The target was a RING-type domain-containing protein from Percomorphaceae, a large group of fishes, and its sequence may represent just one domain. The site of interest lay along several helices, beside short strands and loops from the amino-terminal region.

Target sequence: MDWFHCNQCFKKSGSKFAVSSCGHISCEACVKSKQCSTCGVACSYLPITDQMKPQEKVFFMDPGKLIQARMENIAQVCPICASCLTSWRRFHRSLREQLSELRRENGELKKQLSELRRENGEMKKQLLELQRETAELKKPLSQRRASVKKNLSFPHVEFLNTLHFFLLCATGFSRTIPNYWVSISLHL

The starting design, a 67-residue minibinder: MSDKEIITQLFIEDYMEAVDALKSEGGNSERSKIKSKFNRRQIHQEIKAFSGLSDEEVDRLFDAAEQ

Computed backbone of the complex, before any changes:
């Protein structure tokens, strides 16, 4: 039983699934107590397992295959039904191709999101390093770490260069990020 | 009535007969109701894709089959 997916996270495999009393499918990670993860109404859950009796599994059959099998039986006795079945098969093939393309596009978008998350993490790390350096330079000299206790002629030169660089980055930083990040966030 | 609509109606009538037979075997437990509701939703969506009918038109065909 592999034709359905979680209605909340769209996961297709690698998890146990349950159907809510309101009719939505959820994976184990998305199931909530007494509430549908997709629409929020009060509900109960029924696990979907391979240990179900054959009679119970009928309710979870692929509906496209069910309709196709029934139409094939009818087509044997009616030319109009045979023509409709041919049209249905062509339409269904087109939909499967479109689904495959959408899955490919979603995979690409997930890759871009992961890269943006990585880039944001790197920028946050750089910001923390600059904040630490700034805080260290604001301390009185007697409180600074001993790693730079000699060559006092160099510390104030580095302080001035660091402060100048920080001010330039702060000015430029506010103008360079928002549109691309906002577009990705609004997708959700 | 178009040919697709006639065939769709015949399929819905056949589906409802099969579901009624399964309900007679399974009783009216909450588990049975959940399974039936899920299957009905999935069949409804596939019928829309096959026939091109709207939600309301498919609902009318199901309602007619229940009479």

Every structure and outcome here came from computational prediction, and none was tested at the bench. Each candidate was made from, and compared with, the best design so far, called the reference. The first reference was the starting design, which the modelling could not place reliably on the target.

D14N/R31K/F50G was predicted to weaken binding. It removed a negative charge from binder helix 1, and in helix 2 it exchanged one positive residue for another and replaced an aromatic ring with glycine. Glycine tends to loosen helices, but with neither design reliably placed, no contact could explain the loss.

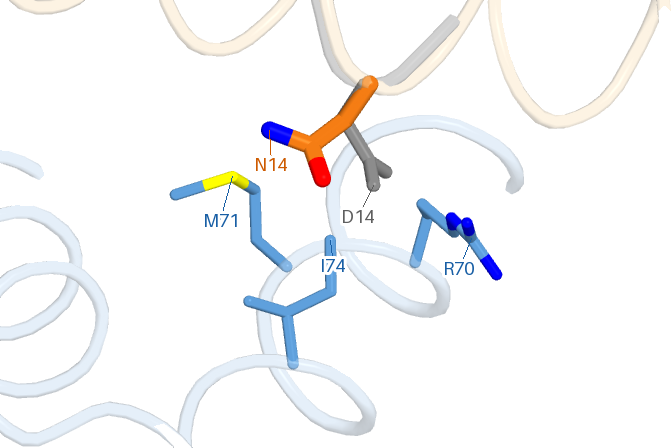
D14N near target Arg70, Met71 and Ile74, with the old binder overlaid on the new pose; in close-ups, old side chains are gray, new ones orange and target residues blue. Only one of the repeated predictions is pictured each time, with dashes for its possible hydrogen bonds; the text follows the consensus of the predictions, so the two can differ.

F50V alone was predicted to be neutral. Valine kept this helix 2 position hydrophobic but smaller. The pose stayed uncertain, so the result said little about what the position needed.

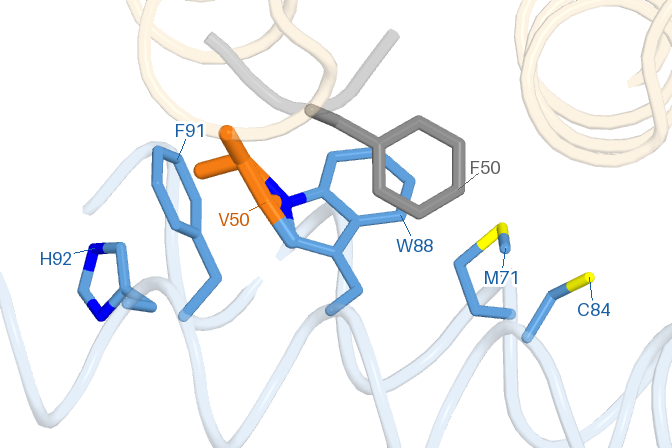
F50V with target Met71, Cys84, Trp88, Phe91 and His92.

With I34P/A49W/F50V, all in helix 2, computed binding went down and the placement remained unresolved. Since F50V alone had been neutral, suspicion fell on the helix-breaking proline, the bulky tryptophan or the combination.

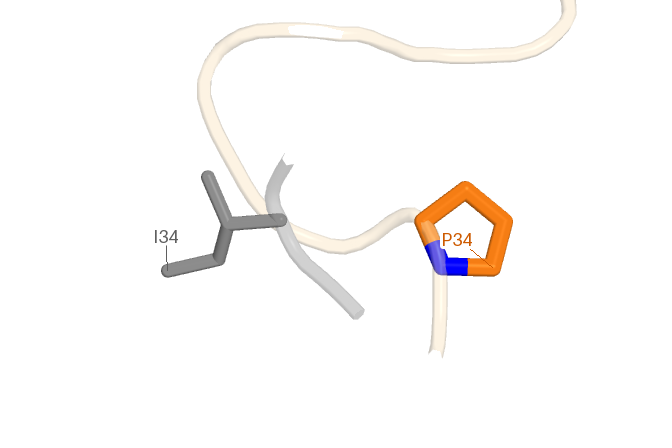
I34P, with the old binder overlaid on the new pose and no target residue near enough to draw.

L22I/Q42L/E46K underperformed in silico. It changed side-chain branching in helix 1, while helix 2 lost a polar amide and had one charge reversed. There were no dependable contacts to tell these effects apart.

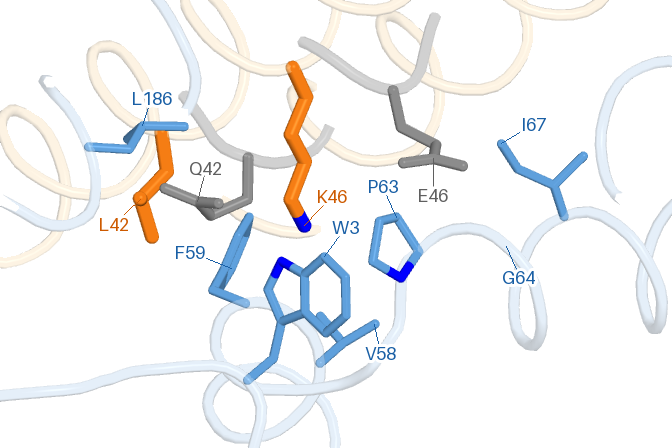
Q42L and E46K with target residues including Trp3, Phe59, Pro63 and Ile67.

A49S left computed binding about the same. The small hydroxyl added to helix 2 did not give the binder a defined position on the target.

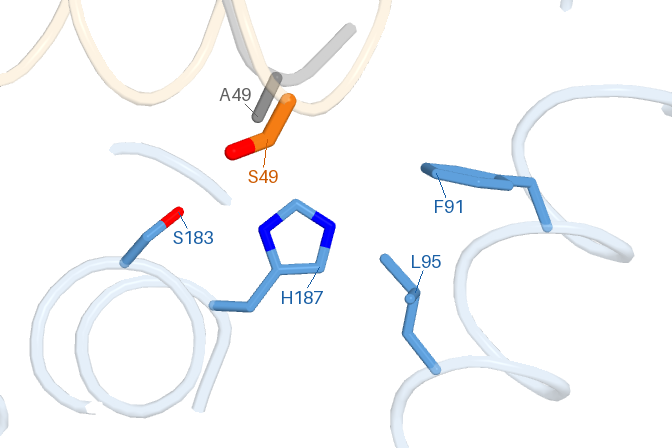
A49S with target Phe91, Leu95, Ser183 and His187.

L22W/E30K/S36Q was also predicted to be neutral. A large ring in helix 1, together with a charge reversal and a longer polar side chain in helix 2, left the binding mode undetermined.

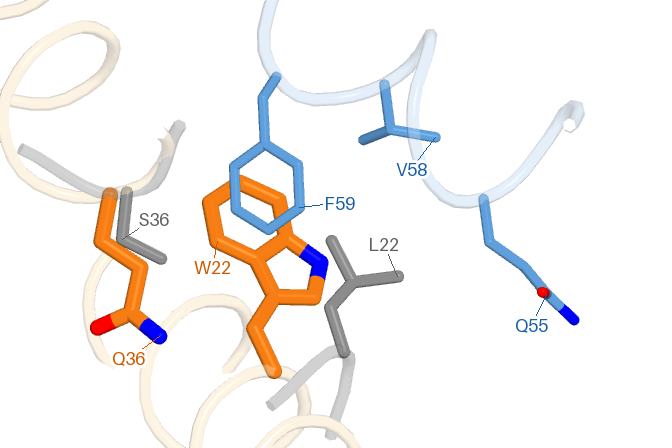
L22W and S36Q with target Gln55, Val58 and Phe59.

K4P/I34H/A49P gave a predicted loss. It put a proline in each helix and a more polar ring in place of binder Ile34. Proline lacks the backbone NH that helices use for hydrogen bonding, a plausible cost, although no trustworthy pose was available to examine.

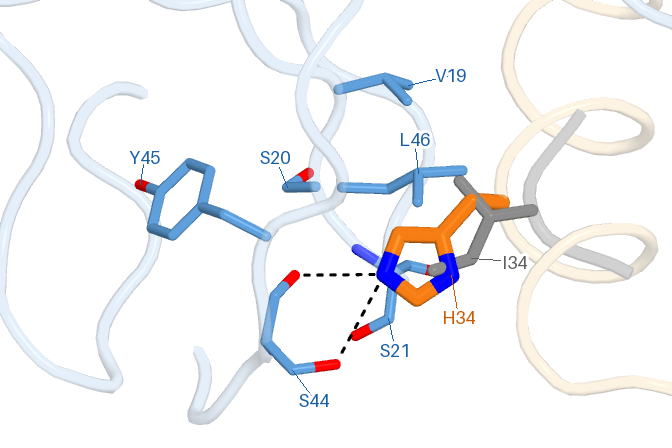
I34H with target residues including Val19, Ser21 and Leu46.

D14Y produced a large predicted gain. The binder now adopted a confident pose, with Tyr14 of helix 1 resting against target Pro63 and Leu66. Aspartate is short, charged and costly to bury, whereas tyrosine offers a broad ring to such nonpolar neighbours and probably helped anchor the helix. This single substitution was carried forward in the new reference, whose contacts could now be read.

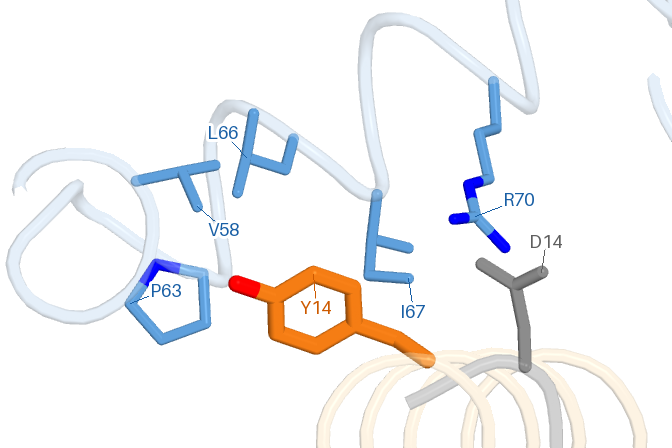
D14Y with target Val58, Pro63, Leu66, Ile67 and Arg70, the old binder overlaid on the new pose.

A18Q/F38H/N39R was predicted to be deleterious. In helix 1, Gln18 kept alanine's contact with target Phe59 and added Val58. In helix 2, His38 retained target Val19, Ile25 and Phe60, lost Trp3, and gained Gly23 contact and hydrogen bonds to the Gly23 and Phe59 backbones. Where Asn39 had only grazed Phe59, Arg39 lay against Phe59 and Pro63 and bonded to the Val58 and Met61 backbones. Elsewhere, binder Glu30 lost its hydrogen bond to target Ser44.

New hydrogen bonds therefore did not guarantee a better prediction. Placing polar histidine in Phe38's hydrophobic surroundings may have been costly, but the three substitutions were not separated.

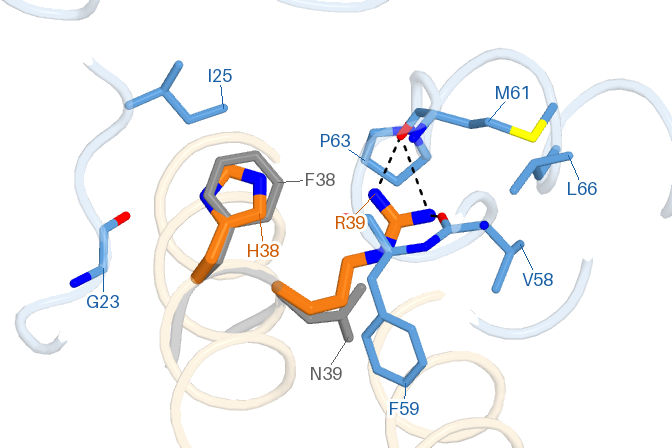
F38H and N39R with target residues including Gly23, Ile25, Val58, Phe59 and Met61.

A49K made no appreciable difference in silico. Ala49 in helix 2 had scarcely reached target Phe91, while the long lysine lay along Phe91 and Leu95. Binder Lys37 meanwhile lost contact with target Gly23. Extra contact at position 49 brought no net benefit, and the reference stood.

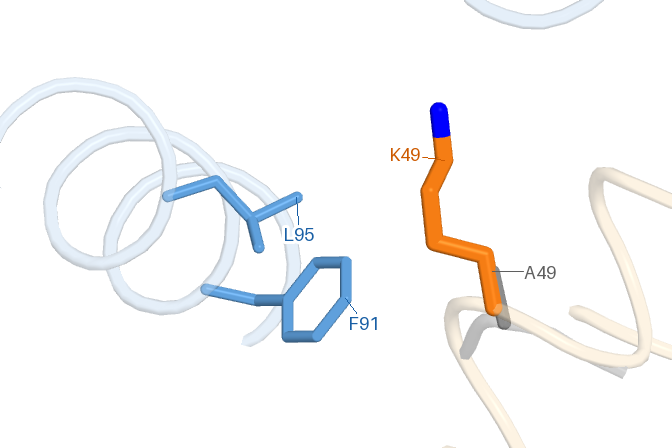
A49K with target Phe91 and Leu95.

L10V sent computed binding sharply down. Leu10 in helix 1 had touched both target Ile67 and Met71, but valine, one carbon smaller, reached only Ile67. Binder Lys37 again lost target Gly23, and new contacts from binder Phe38 and Asn39 to target Phe59 did not compensate. The likeliest reading was that position 10 needed enough bulk to span both hydrophobic partners.

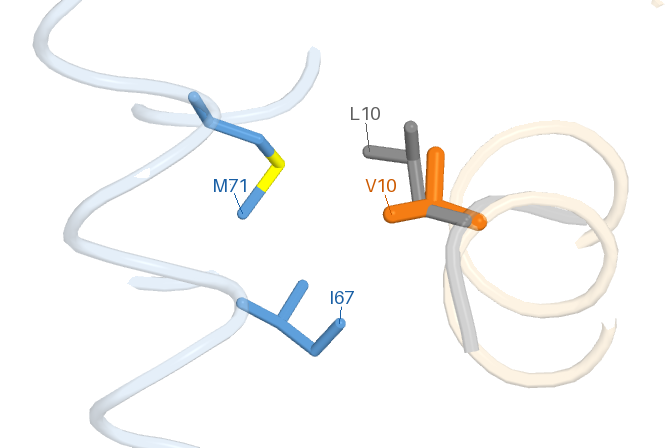
L10V with target Ile67 and Met71.

G27V/K35L/N39R outperformed the reference in silico. In the loop between the binder helices, Val27 met target Glu56, where glycine had made no lasting contact. In helix 2, Leu35 gave up lysine's salt bridge to Glu56 but still touched that residue, kept Phe59 and Phe60, and added Leu46. Arg39 replaced asparagine's marginal contact with packing against Phe59 and Pro63 and hydrogen bonds to the backbones of Val58, Phe59 and Met61.

In helix 1, binder Val19 also gained target Phe59, and binder Leu22 gained Gln55 and Glu56, while the Glu30 and Lys37 contacts with target Ser44 and Gly23 were lost. Leucine plausibly suited the hydrophobic patch, and arginine can donate hydrogen bonds to several carbonyls at once. Still, no substitution could take sole credit, and N39R had also appeared in a losing candidate. All three were carried forward with Tyr14 as the new reference.

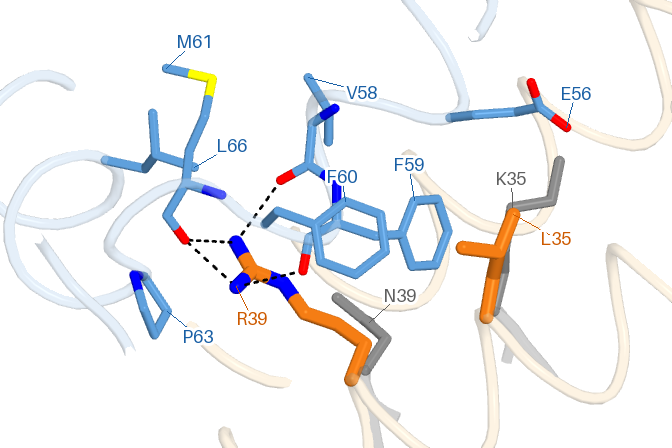
K35L and N39R with target residues including Glu56, Val58, Phe59, Phe60 and Met61.

L22F was predicted to weaken binding. Phenylalanine in helix 1 touched the same target residues as leucine, namely Gln55, Glu56 and Phe59, but binder Arg39 lost its hydrogen bond to the Val58 backbone. In this pose, the ring may have disturbed the neighbouring fit without finding a new partner.

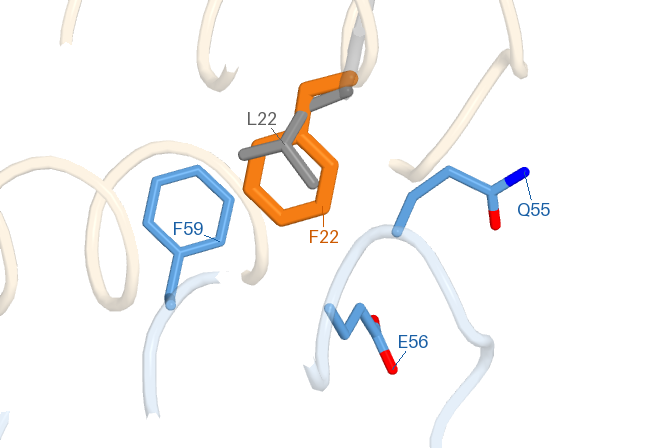
L22F with target Gln55, Glu56 and Phe59.

For E17F, computed binding was essentially unchanged. Glu17 in helix 1 had formed a salt bridge with target Arg70, whereas phenylalanine found no stable partner. Binder Ile43 picked up target Pro63. The bridge seemed dispensable, as solvent-exposed ion pairs often are.

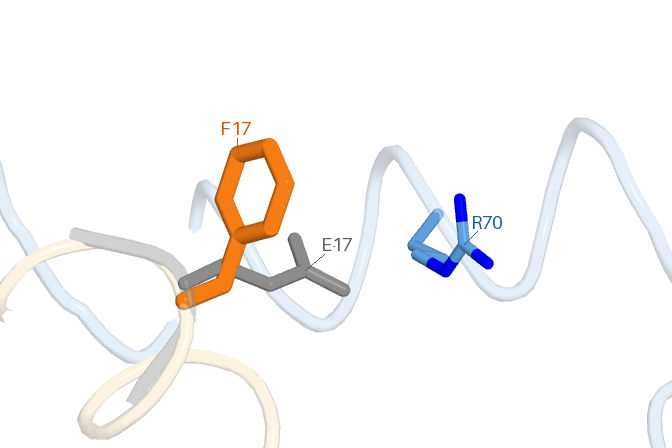
E17F with target Arg70.

D3P was predicted to be neutral. At the start of helix 1, proline kept aspartate's packing against target Cys84 and Ser87 but lost the hydrogen bond to Ser87. That bond apparently contributed little, and proline is usually tolerated in a helix's first turn.

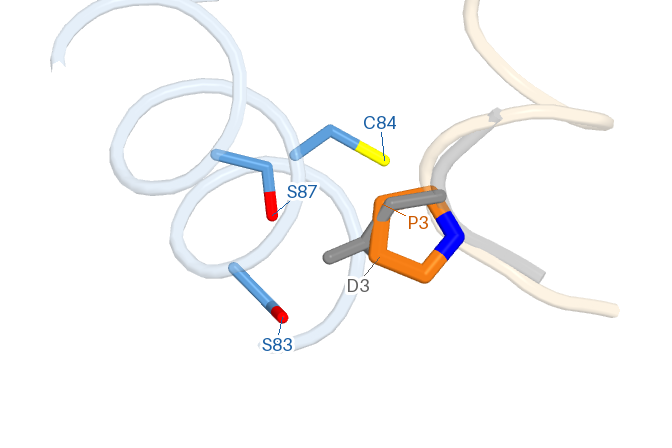
D3P with target Ser83, Cys84 and Ser87.

L10I performed on a par with the reference in silico. Isoleucine preserved both helix 1 contacts, with target Ile67 and Met71. Elsewhere, binder Ala21 gained target Gln55, and binder Phe11 lost Gly64. Because isoleucine branches like valine yet matches leucine in size, the result suggested that reach mattered more than branching here.

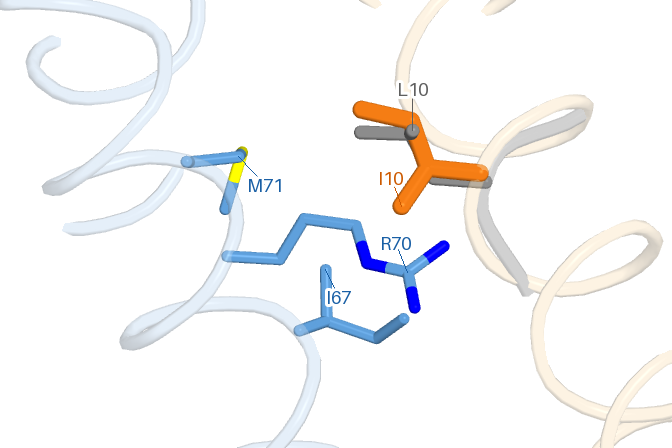
L10I with target Ile67, Arg70 and Met71.

F50Y brought neither a predicted gain nor a loss. Tyrosine in helix 2 sat against target Trp88 and Phe91 as phenylalanine had, though binder Ile7 lost target Cys84. Either ring appeared to suit this aromatic patch, and the hydroxyl made no new bond to the target.

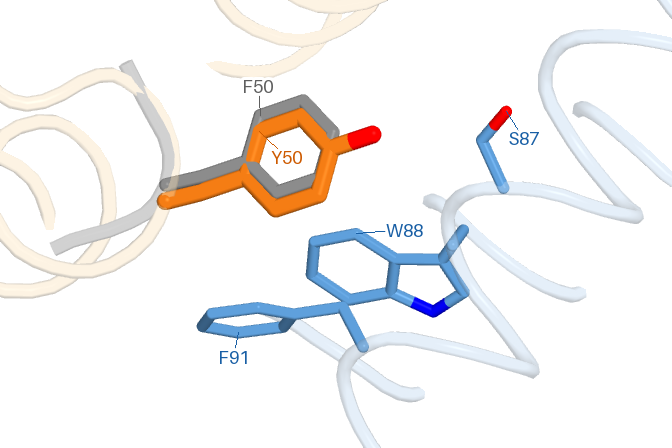
F50Y with target Ser87, Trp88 and Phe91.

E17N/V27K/I34V was predicted to be deleterious. Asn17 in helix 1 lost the salt bridge to target Arg70, and Lys27 in the loop lost valine's contact with target Glu56 despite its complementary charge. Val34 in helix 2 kept isoleucine's partners, target Val19, Ser21 and Leu46. Binder Leu22 also lost Glu56, while Tyr14 gained a hydrogen bond to the target's Val58 backbone. As E17F had shed the salt bridge harmlessly, looser packing around positions 27 and 34 was the likelier cause, though neither was tested alone.

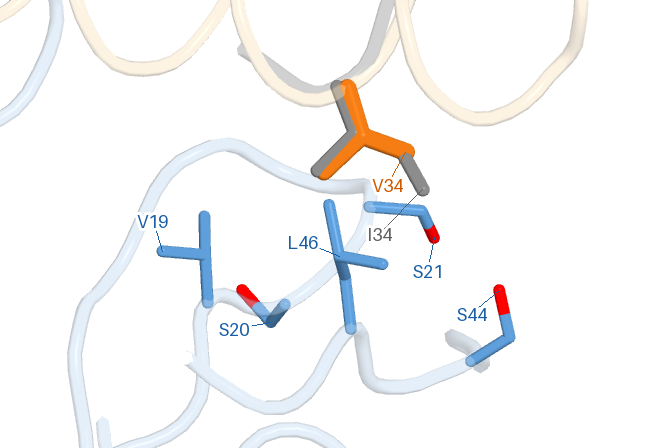
I34V with target Val19, Ser20, Ser21, Ser44 and Leu46.

The best design overall was D14Y/G27V/K35L/N39R, which far outperformed the starting design in silico and had a confidently predicted interface.

Its sequence: MSDKEIITQLFIEYYMEAVDALKSEGVNSERSKILSKFRRRQIHQEIKAFSGLSDEEVDRLFDAAEQ

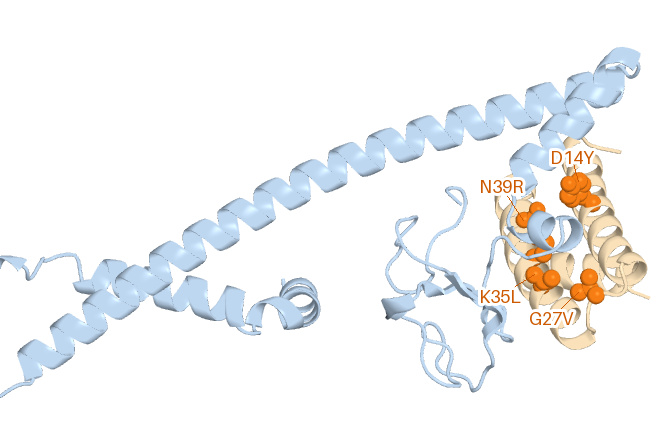
The whole final complex, with the target pale blue, the binder pale orange and side chains that differ from the start as orange spheres.

For this target, the predictions favored broad hydrophobic contact from both binder helices. The clearest preferences in helix 1 were tyrosine at 14, which finally lay against target Leu66, Ile67 and Arg70, and leucine or isoleucine at 10, spanning Ile67 and Met71. Binder Ile7 and Phe11 extended this face to target Trp88, which either phenylalanine or tyrosine at 50 could also meet.

Around target Glu56, Phe59 and Phe60, the predictions favored leucine at 22 and, as a set, valine at 27, leucine at 35 and a backbone-bonding arginine at 39. Binder Ile34 and Phe38 covered the target's strands with nonpolar side chains. The polar bonds from positions 3 and 17 seemed optional, as did extra contact from 49.

The predictions argued against shortening position 10 to valine, returning to aspartate at 14 or enlarging 22 to phenylalanine. More tentatively, since these came only in combinations, they disfavored histidine at 38, lysine at 27 and proline within helix 2.